Designing a helical minibinder against a cyanobacterial FAS1 domain

The target, a FAS1 domain-containing protein from Cyanophyceae: MATIVDIAVNTPGFSTLVTAVKVANLVEALQSPGPFTVFAPNDDAFAKLPDGTITSLVQNPPQLGRILKYHVVAGAYKAADLKRMGTVTSLEGSTIPIHGDNPLEVKNATVLAADIEAENGIIHVIDTVILMGLDPAHSFQDTNIPYKV

The starting binder, 75 residues long: EKISRREYKAIQKIMDTIMAYALIIANEIFKRLDNSKLFSKEDLEKLKKYVTKILNGFFDPVYEFLDYVDKRYDR

The site spans the target's loops and helices from L49 to I67, the strand and loop residues around T87, H99 and K107, and the stretch from V129 to P136. Nothing here has been measured: structures and binding outcomes alike are computed predictions. The starting binder, which has no reliable docked position, is the current lead as we begin.

1. Briefly, what does N27→M/F30→Y/L55→A/E64→D do to binding? It is predicted to impair it. Two mutations fall in each of the binder's two helices, but neither design docks convincingly, so contacts cannot explain the difference.

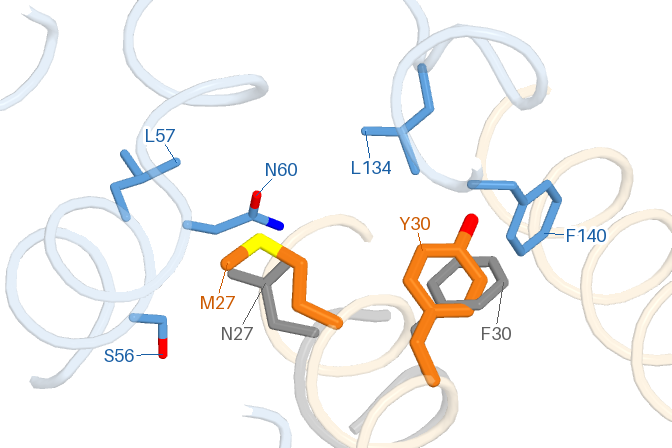
N27→M/F30→Y, designs overlaid, near target S56, L57 and N60, with old side chains gray, new ones orange and target residues blue. These views use one predicted model apiece and draw its polar contacts as dashes; only those that persist from model to model count as bonds in the text.

2. How does the A20→G/E64→L variant bind compared with the current lead? More weakly, in the prediction. Glycine's flexibility tends to destabilize a helix, which may cost the first helix here, but the placement is still too uncertain to tell.

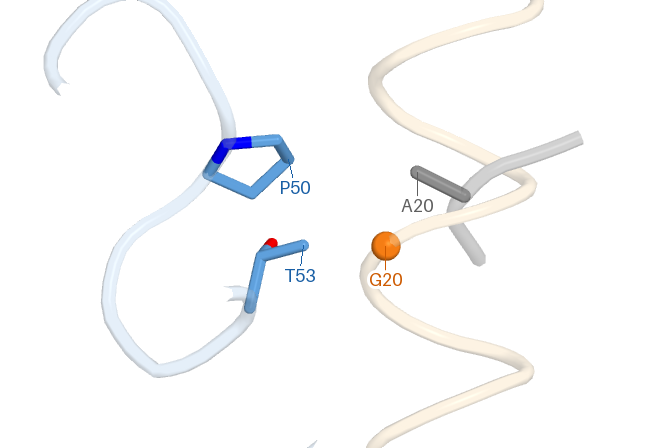
A20→G beside target P50 and T53.

3. A basic question: what does R5→N/D70→N do to affinity? It reduces the predicted affinity. Each helix gives up a charge, and again there is no trustworthy interface in which to find a cause.

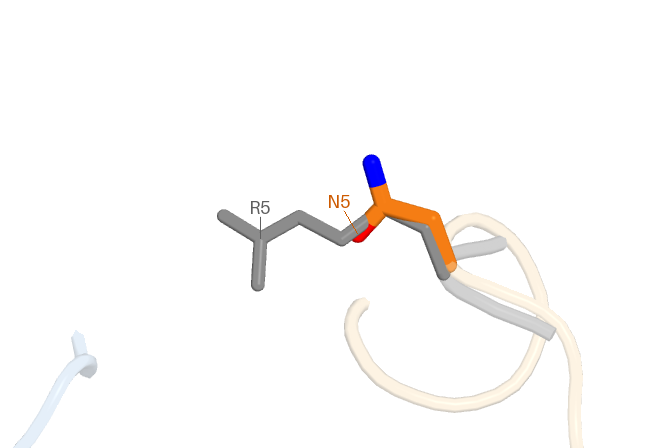
R5→N, designs overlaid, with no target residue near enough to draw.

4. Would you expect K9→E/A20→K to loosen the binder's hold? Yes, the modelled hold loosens. The first helix has one charge reversed and a small side chain made long and positive. The docking remains unresolved, as does the reason, and the starting binder stays the current lead.

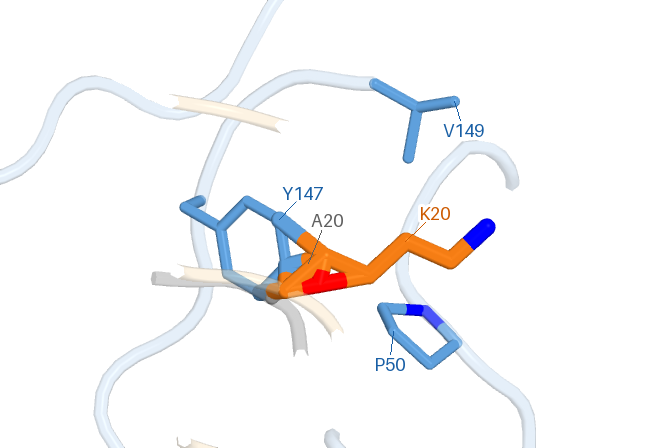
A20→K, designs overlaid, near target P50, Y147 and V149.

5. Would D16→M/N27→S make binding worse or better? Far better, by prediction, and a well-defined complex appears. The binder's M16 nestles against target L49, V129 and L131, while its S27 rests on target S56 and hydrogen-bonds to Q59. Burying aspartate in such a greasy patch would be costly, so flexible, nonpolar methionine plausibly fits better, although the two mutations' shares cannot be separated. This becomes the current lead.

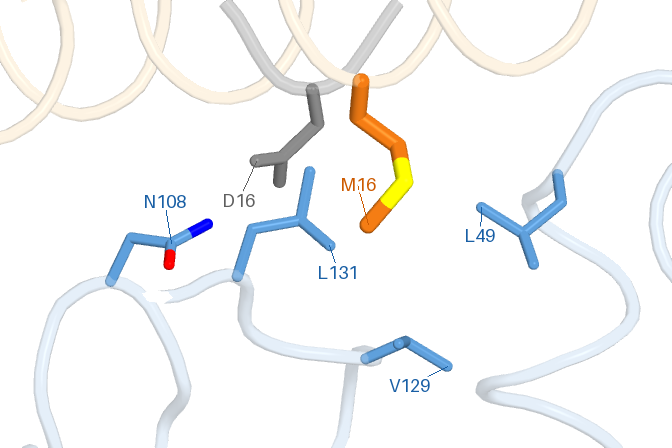
D16→M among target L49, N108, V129 and L131.

6. Does Y8→E/Y63→E give a better or a worse binder? A far worse one is predicted, with no dependable placement. In the current lead, Y8 lies against target K107 and N108. The binder's Y63 covers target Q63, R66, L131, M132 and L134, hydrogen-bonding to Q63 and, backbone to backbone, to L134. Glutamate probably cannot replace these broad rings, especially against leucine and methionine.

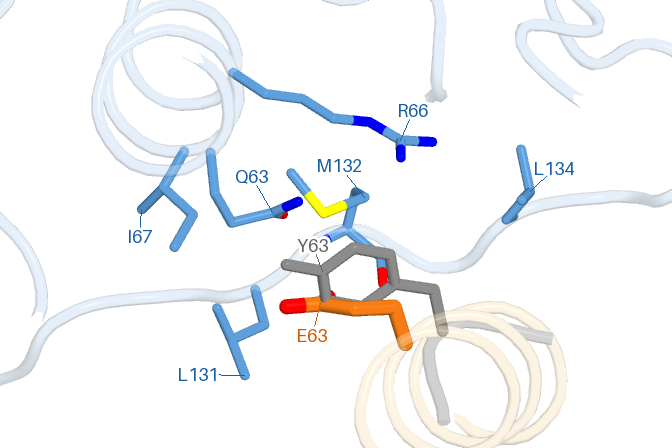
Y63→E, designs overlaid, among target Q63, R66, I67, L131, M132 and L134.

7. In short, what does L23→M/D70→N/Y73→F/R75→F do to binding? It badly impairs predicted binding, and the docking becomes uncertain. The binder's L23 had packed against target L57, its D70 had formed a salt bridge with target K107, and its Y73 and, faintly, R75 had met target H99. Neutral asparagine cannot keep that salt bridge, one possible cause among four changes.

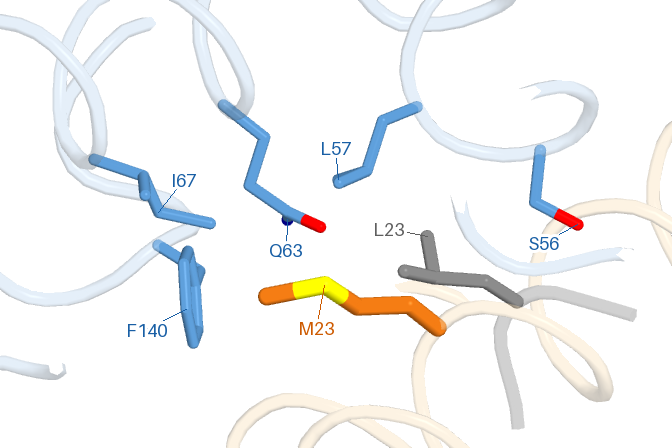
L23→M near target S56, L57, Q63 and I67.

8. How does K9→D/L66→A bind beside the current lead? Much more weakly in the model, and without a settled position. The binder's K9 only grazed target E105, N108 and T110, whereas its L66 packed against target L131. Alanine likely leaves a gap there, and aspartate may also be repelled by target E105.

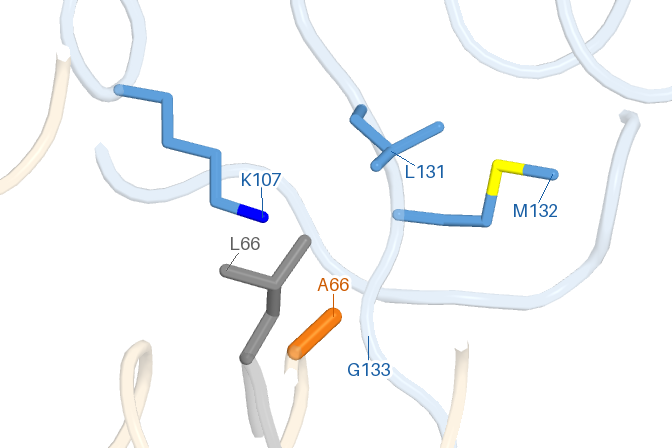
L66→A near target K107, L131, M132 and G133.

9. What happens to affinity with Y8→F/Y21→Q/D60→T/L66→I? Predicted affinity falls steeply, and no clear complex remains. Besides altering Y8 and L66, this removes the binder's Y21 ring from target P50 and the D60 charge that paired with target R66. Threonine and isoleucine also branch close to the backbone, which suits helices less well. Any of these could contribute.

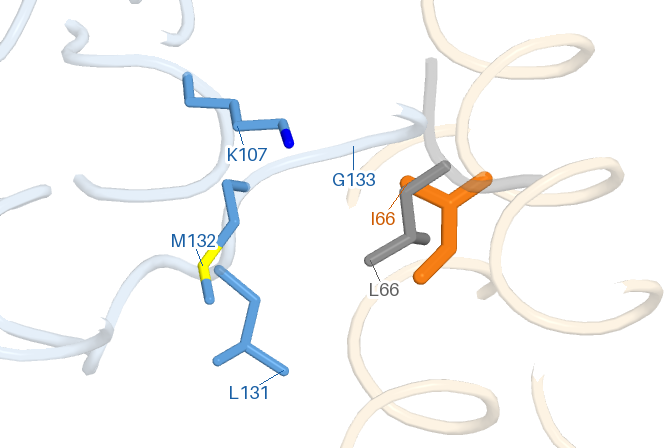
L66→I near target K107, L131, M132 and G133.

10. Would you expect Q12→N/D67→G to loosen the hold? No, it is predicted to tighten it. The binder's N12 meets target N108 just as glutamine did. Its D67 had pressed against target G133, L134 and D135, putting two negative charges close together; glycine only brushes G133 and L134. Relief of that repulsion is a reasonable, though unproven, explanation. The binder's R5 also gains contact with target N108, while its D60 leaves target L134. Both mutations enter the current lead.

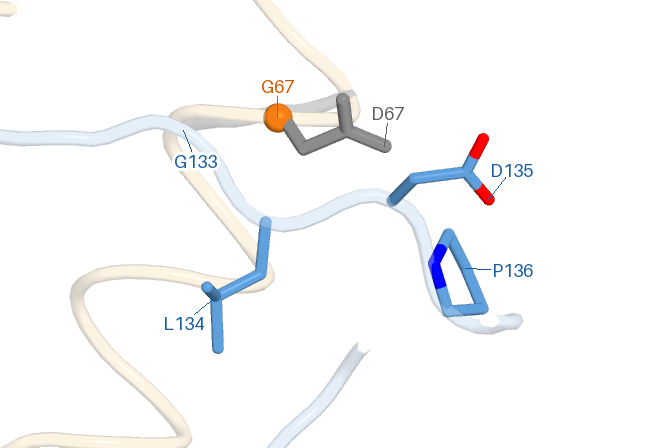
D67→G beside target G133, L134, D135 and P136.

11. On this new background, would A20→G/E64→L make binding worse or better? Worse, as computed. The binder's A20 fitted against target P50 and T53, but glycine scarcely reaches T53. At binder position 64, leucine keeps target L134 and adds P136, giving up glutamate's packing and hydrogen bond with target Y147. A new salt bridge from binder K71 to target D135 evidently does not make up for the losses.

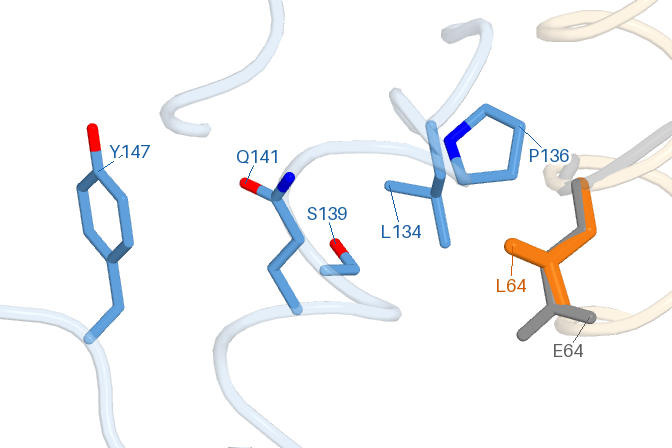
E64→L near target L134, P136 and Y147.

12. Is the T17→I/F30→N/E64→L/Y73→F variant a better or a worse binder? A better one, the model says. The binder's I17 skims target P50 as threonine did, position 30 makes no steady contact either way, and F73 keeps the tyrosine's contact with target H99. Its L64 again loses target Y147 and keeps L134, so this leucine can belong to an improved design, which casts suspicion on glycine in trial 11.

    The gain may arise elsewhere: binder K9 and K71 form salt bridges with target E105 and D135, and binder R75 hydrogen-bonds to target T87, although binder R5 loses touch with target K107 and N108. All four mutations pass into the current lead.

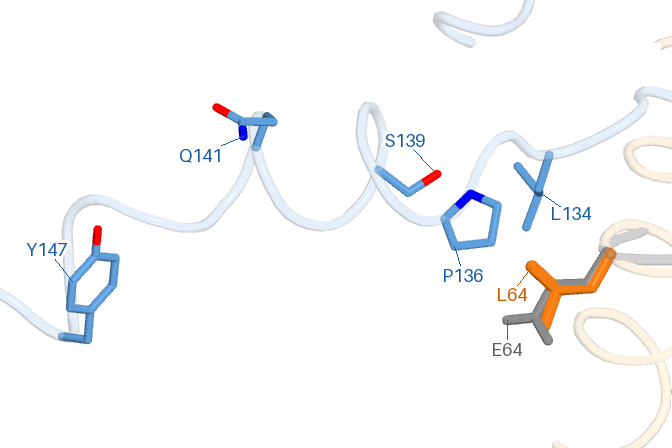
E64→L with target L134, P136, S139, Q141 and Y147.

13. Briefly, what does S27→Y/D74→M do to binding? It impairs modelled binding. The binder's Y27 spreads over target T55, S56 and Q59 but lacks serine's hydrogen bond to Q59. Binder position 74 makes no lasting contact before or after, yet neighboring R75 loses its contacts with target T87, P97 and the I98 backbone. The extra packing apparently fails to repay these losses.

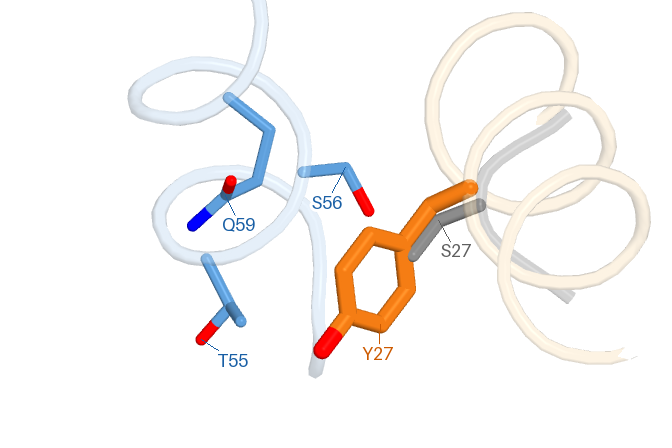
S27→Y against target T55, S56 and Q59.

14. How does A20→G/S27→Y compare with the current lead? It is expected to bind more weakly. Glycine again gives up target P50 and most of T53, although binder I24 now reaches P50. Tyrosine again trades the hydrogen bond to target Q59 for packing, and binder R75 loses two hydrogen bonds. The repetition suggests that alanine and serine suit these places, though neither mutation is tried alone.

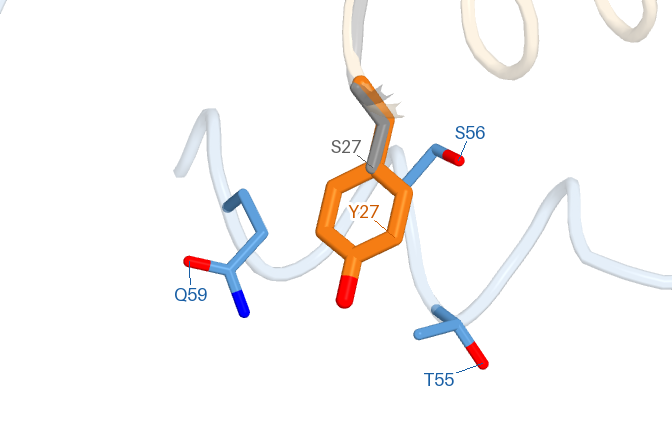
S27→Y with target T55, S56 and Q59 alongside.

15. What does R5→K/K13→E/L66→Y/D70→K do to affinity? It sharply reduces computed affinity and leaves the placement in doubt. The binder's R5 had paired with target E105, and its K13 hardly touched target N108. Likelier culprits lie in the second helix, where lysine replaces the acidic partner of target K107, inviting repulsion, and a bulky tyrosine replaces the leucine against target L131.

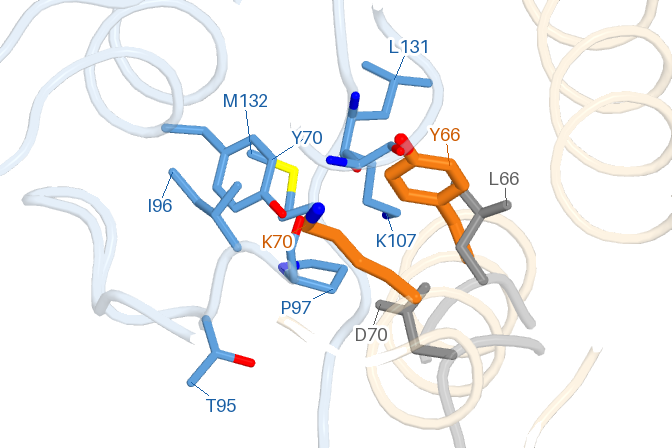
L66→Y/D70→K, designs overlaid, near target P97, K107, L131 and M132.

16. Would you expect R5→I/M19→K to loosen the hold? Yes, the predicted hold loosens. The binder's I5 loses the salt bridge and merely grazes target H99 and E105. Its K19 still lies against target I67 and L131, but brings a charge to a nonpolar surface that probably prefers methionine. Binder M16 gains target I130, while binder N56 and D60 lose their polar links to target N60 and R66.

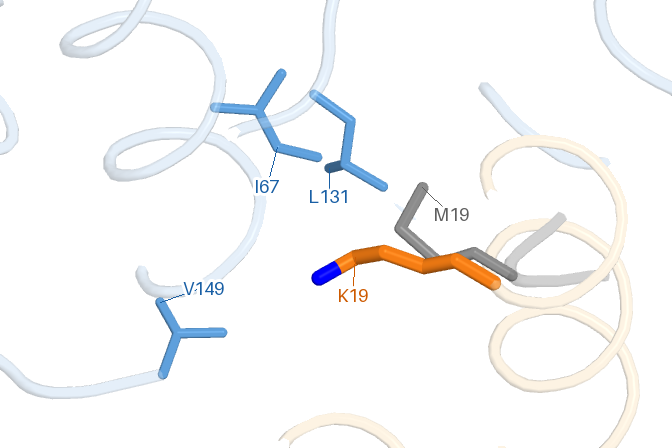
M19→K near target I67, L131 and V149.

17. Would Y8→F/N12→T make binding worse or better? Far worse, according to the prediction. Yet binder F8 still packs against target K107 and N108, and binder T12 against N108. The visible loss is at the binder's other end, where R75 lets go of target G86, T87 and P97. The local contacts do not explain so large a drop.

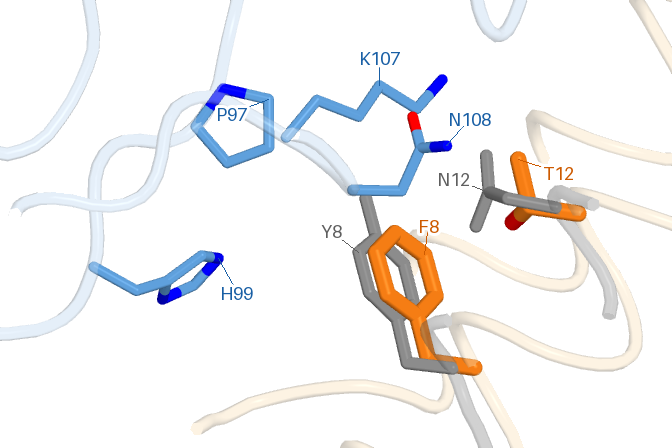
Y8→F/N12→T near target P97, H99, K107 and N108.

18. Does N12→D/Y21→F/L23→Y/I24→S yield a better or a worse binder? A much worse one in the model, which can no longer place it reliably. All four binder positions had touched the target: N12 at N108, Y21 at P50, L23 at L57, and I24 at G52 and T53. Enlarging L23 while shrinking I24 to a polar serine may spoil the first helix's fit.

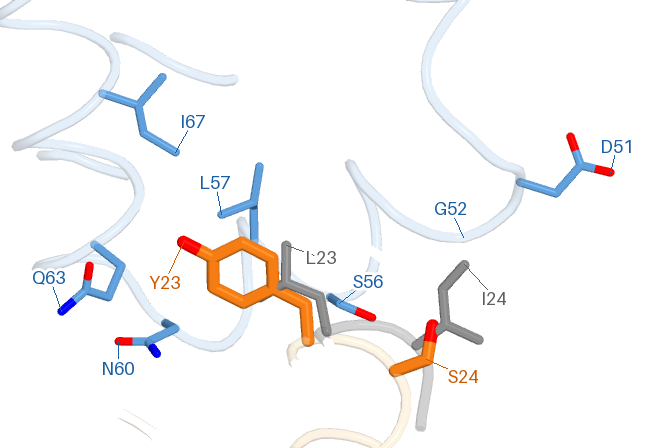
L23→Y/I24→S near target G52, S56, L57, Q63 and I67.

19. What does N56→T/L66→Y do to binding? It severely impairs predicted binding, leaving no credible docking. The binder's N56 had hydrogen-bonded to target N60, and its L66 had packed against target L131. Alanine, isoleucine and tyrosine at binder position 66 all accompany large losses, suggesting that leucine's shape matters, although other mutations are always present.

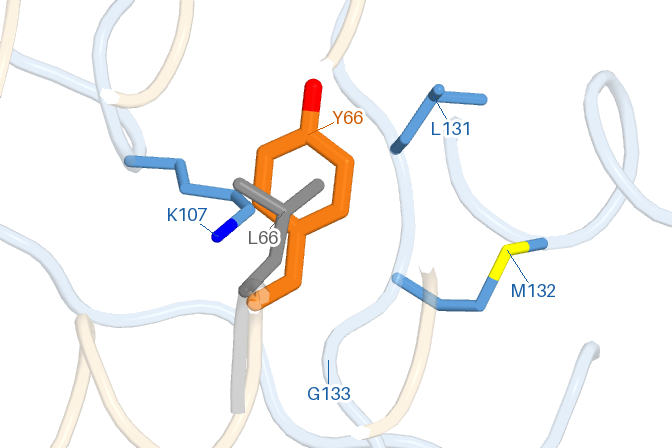
L66→Y near target K107, L131, M132 and G133.

The best design overall comes from trial 12 and carries Q12→N/D16→M/T17→I/N27→S/F30→N/E64→L/D67→G/Y73→F. It has a confidently modelled interface and is predicted to bind far better than the start.

Its sequence is: EKISRREYKAINKIMMIIMAYALIIASEINKRLDNSKLFSKEDLEKLKKYVTKILNGFFDPVYLFLGYVDKRFDR

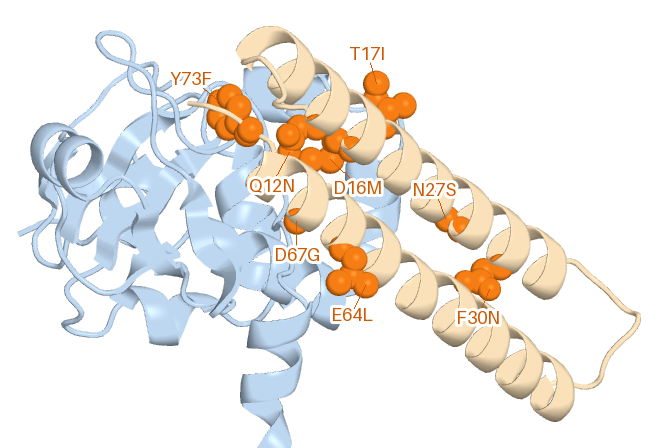
The whole final complex, with the target pale blue, the binder pale orange and side chains that differ from the start as orange spheres.

What, then, does this target want? The predictions favor a nonpolar center around target L131, supplied by binder M16, M19, L66 and the ring of Y63, with binder L64 on target L134. Along target P50 to L57, they favor a small alanine at binder position 20 and larger packing residues at Y21, L23 and I24. They also favor keeping binder Y8 and N12 against target N108, and an aromatic ring at binder position 73 against target H99.

Around that center, the predictions favor matched polar partners: binder R5 and K9 for target E105, binder D60 for target R66, binder D70 for target K107, and binder K71 for target D135. Binder S27 and N56 hydrogen-bond to target Q59 and N60, and binder R75 reaches target G86, T87 and I98.

Since every mutation is tried in company, the cautions are inferences. The predictions disfavor charge in the nonpolar center, an acid at binder position 67 beside target D135, a base at 70 facing target K107, glycine at 20, tyrosine at 27, and reshaping the leucine at 66.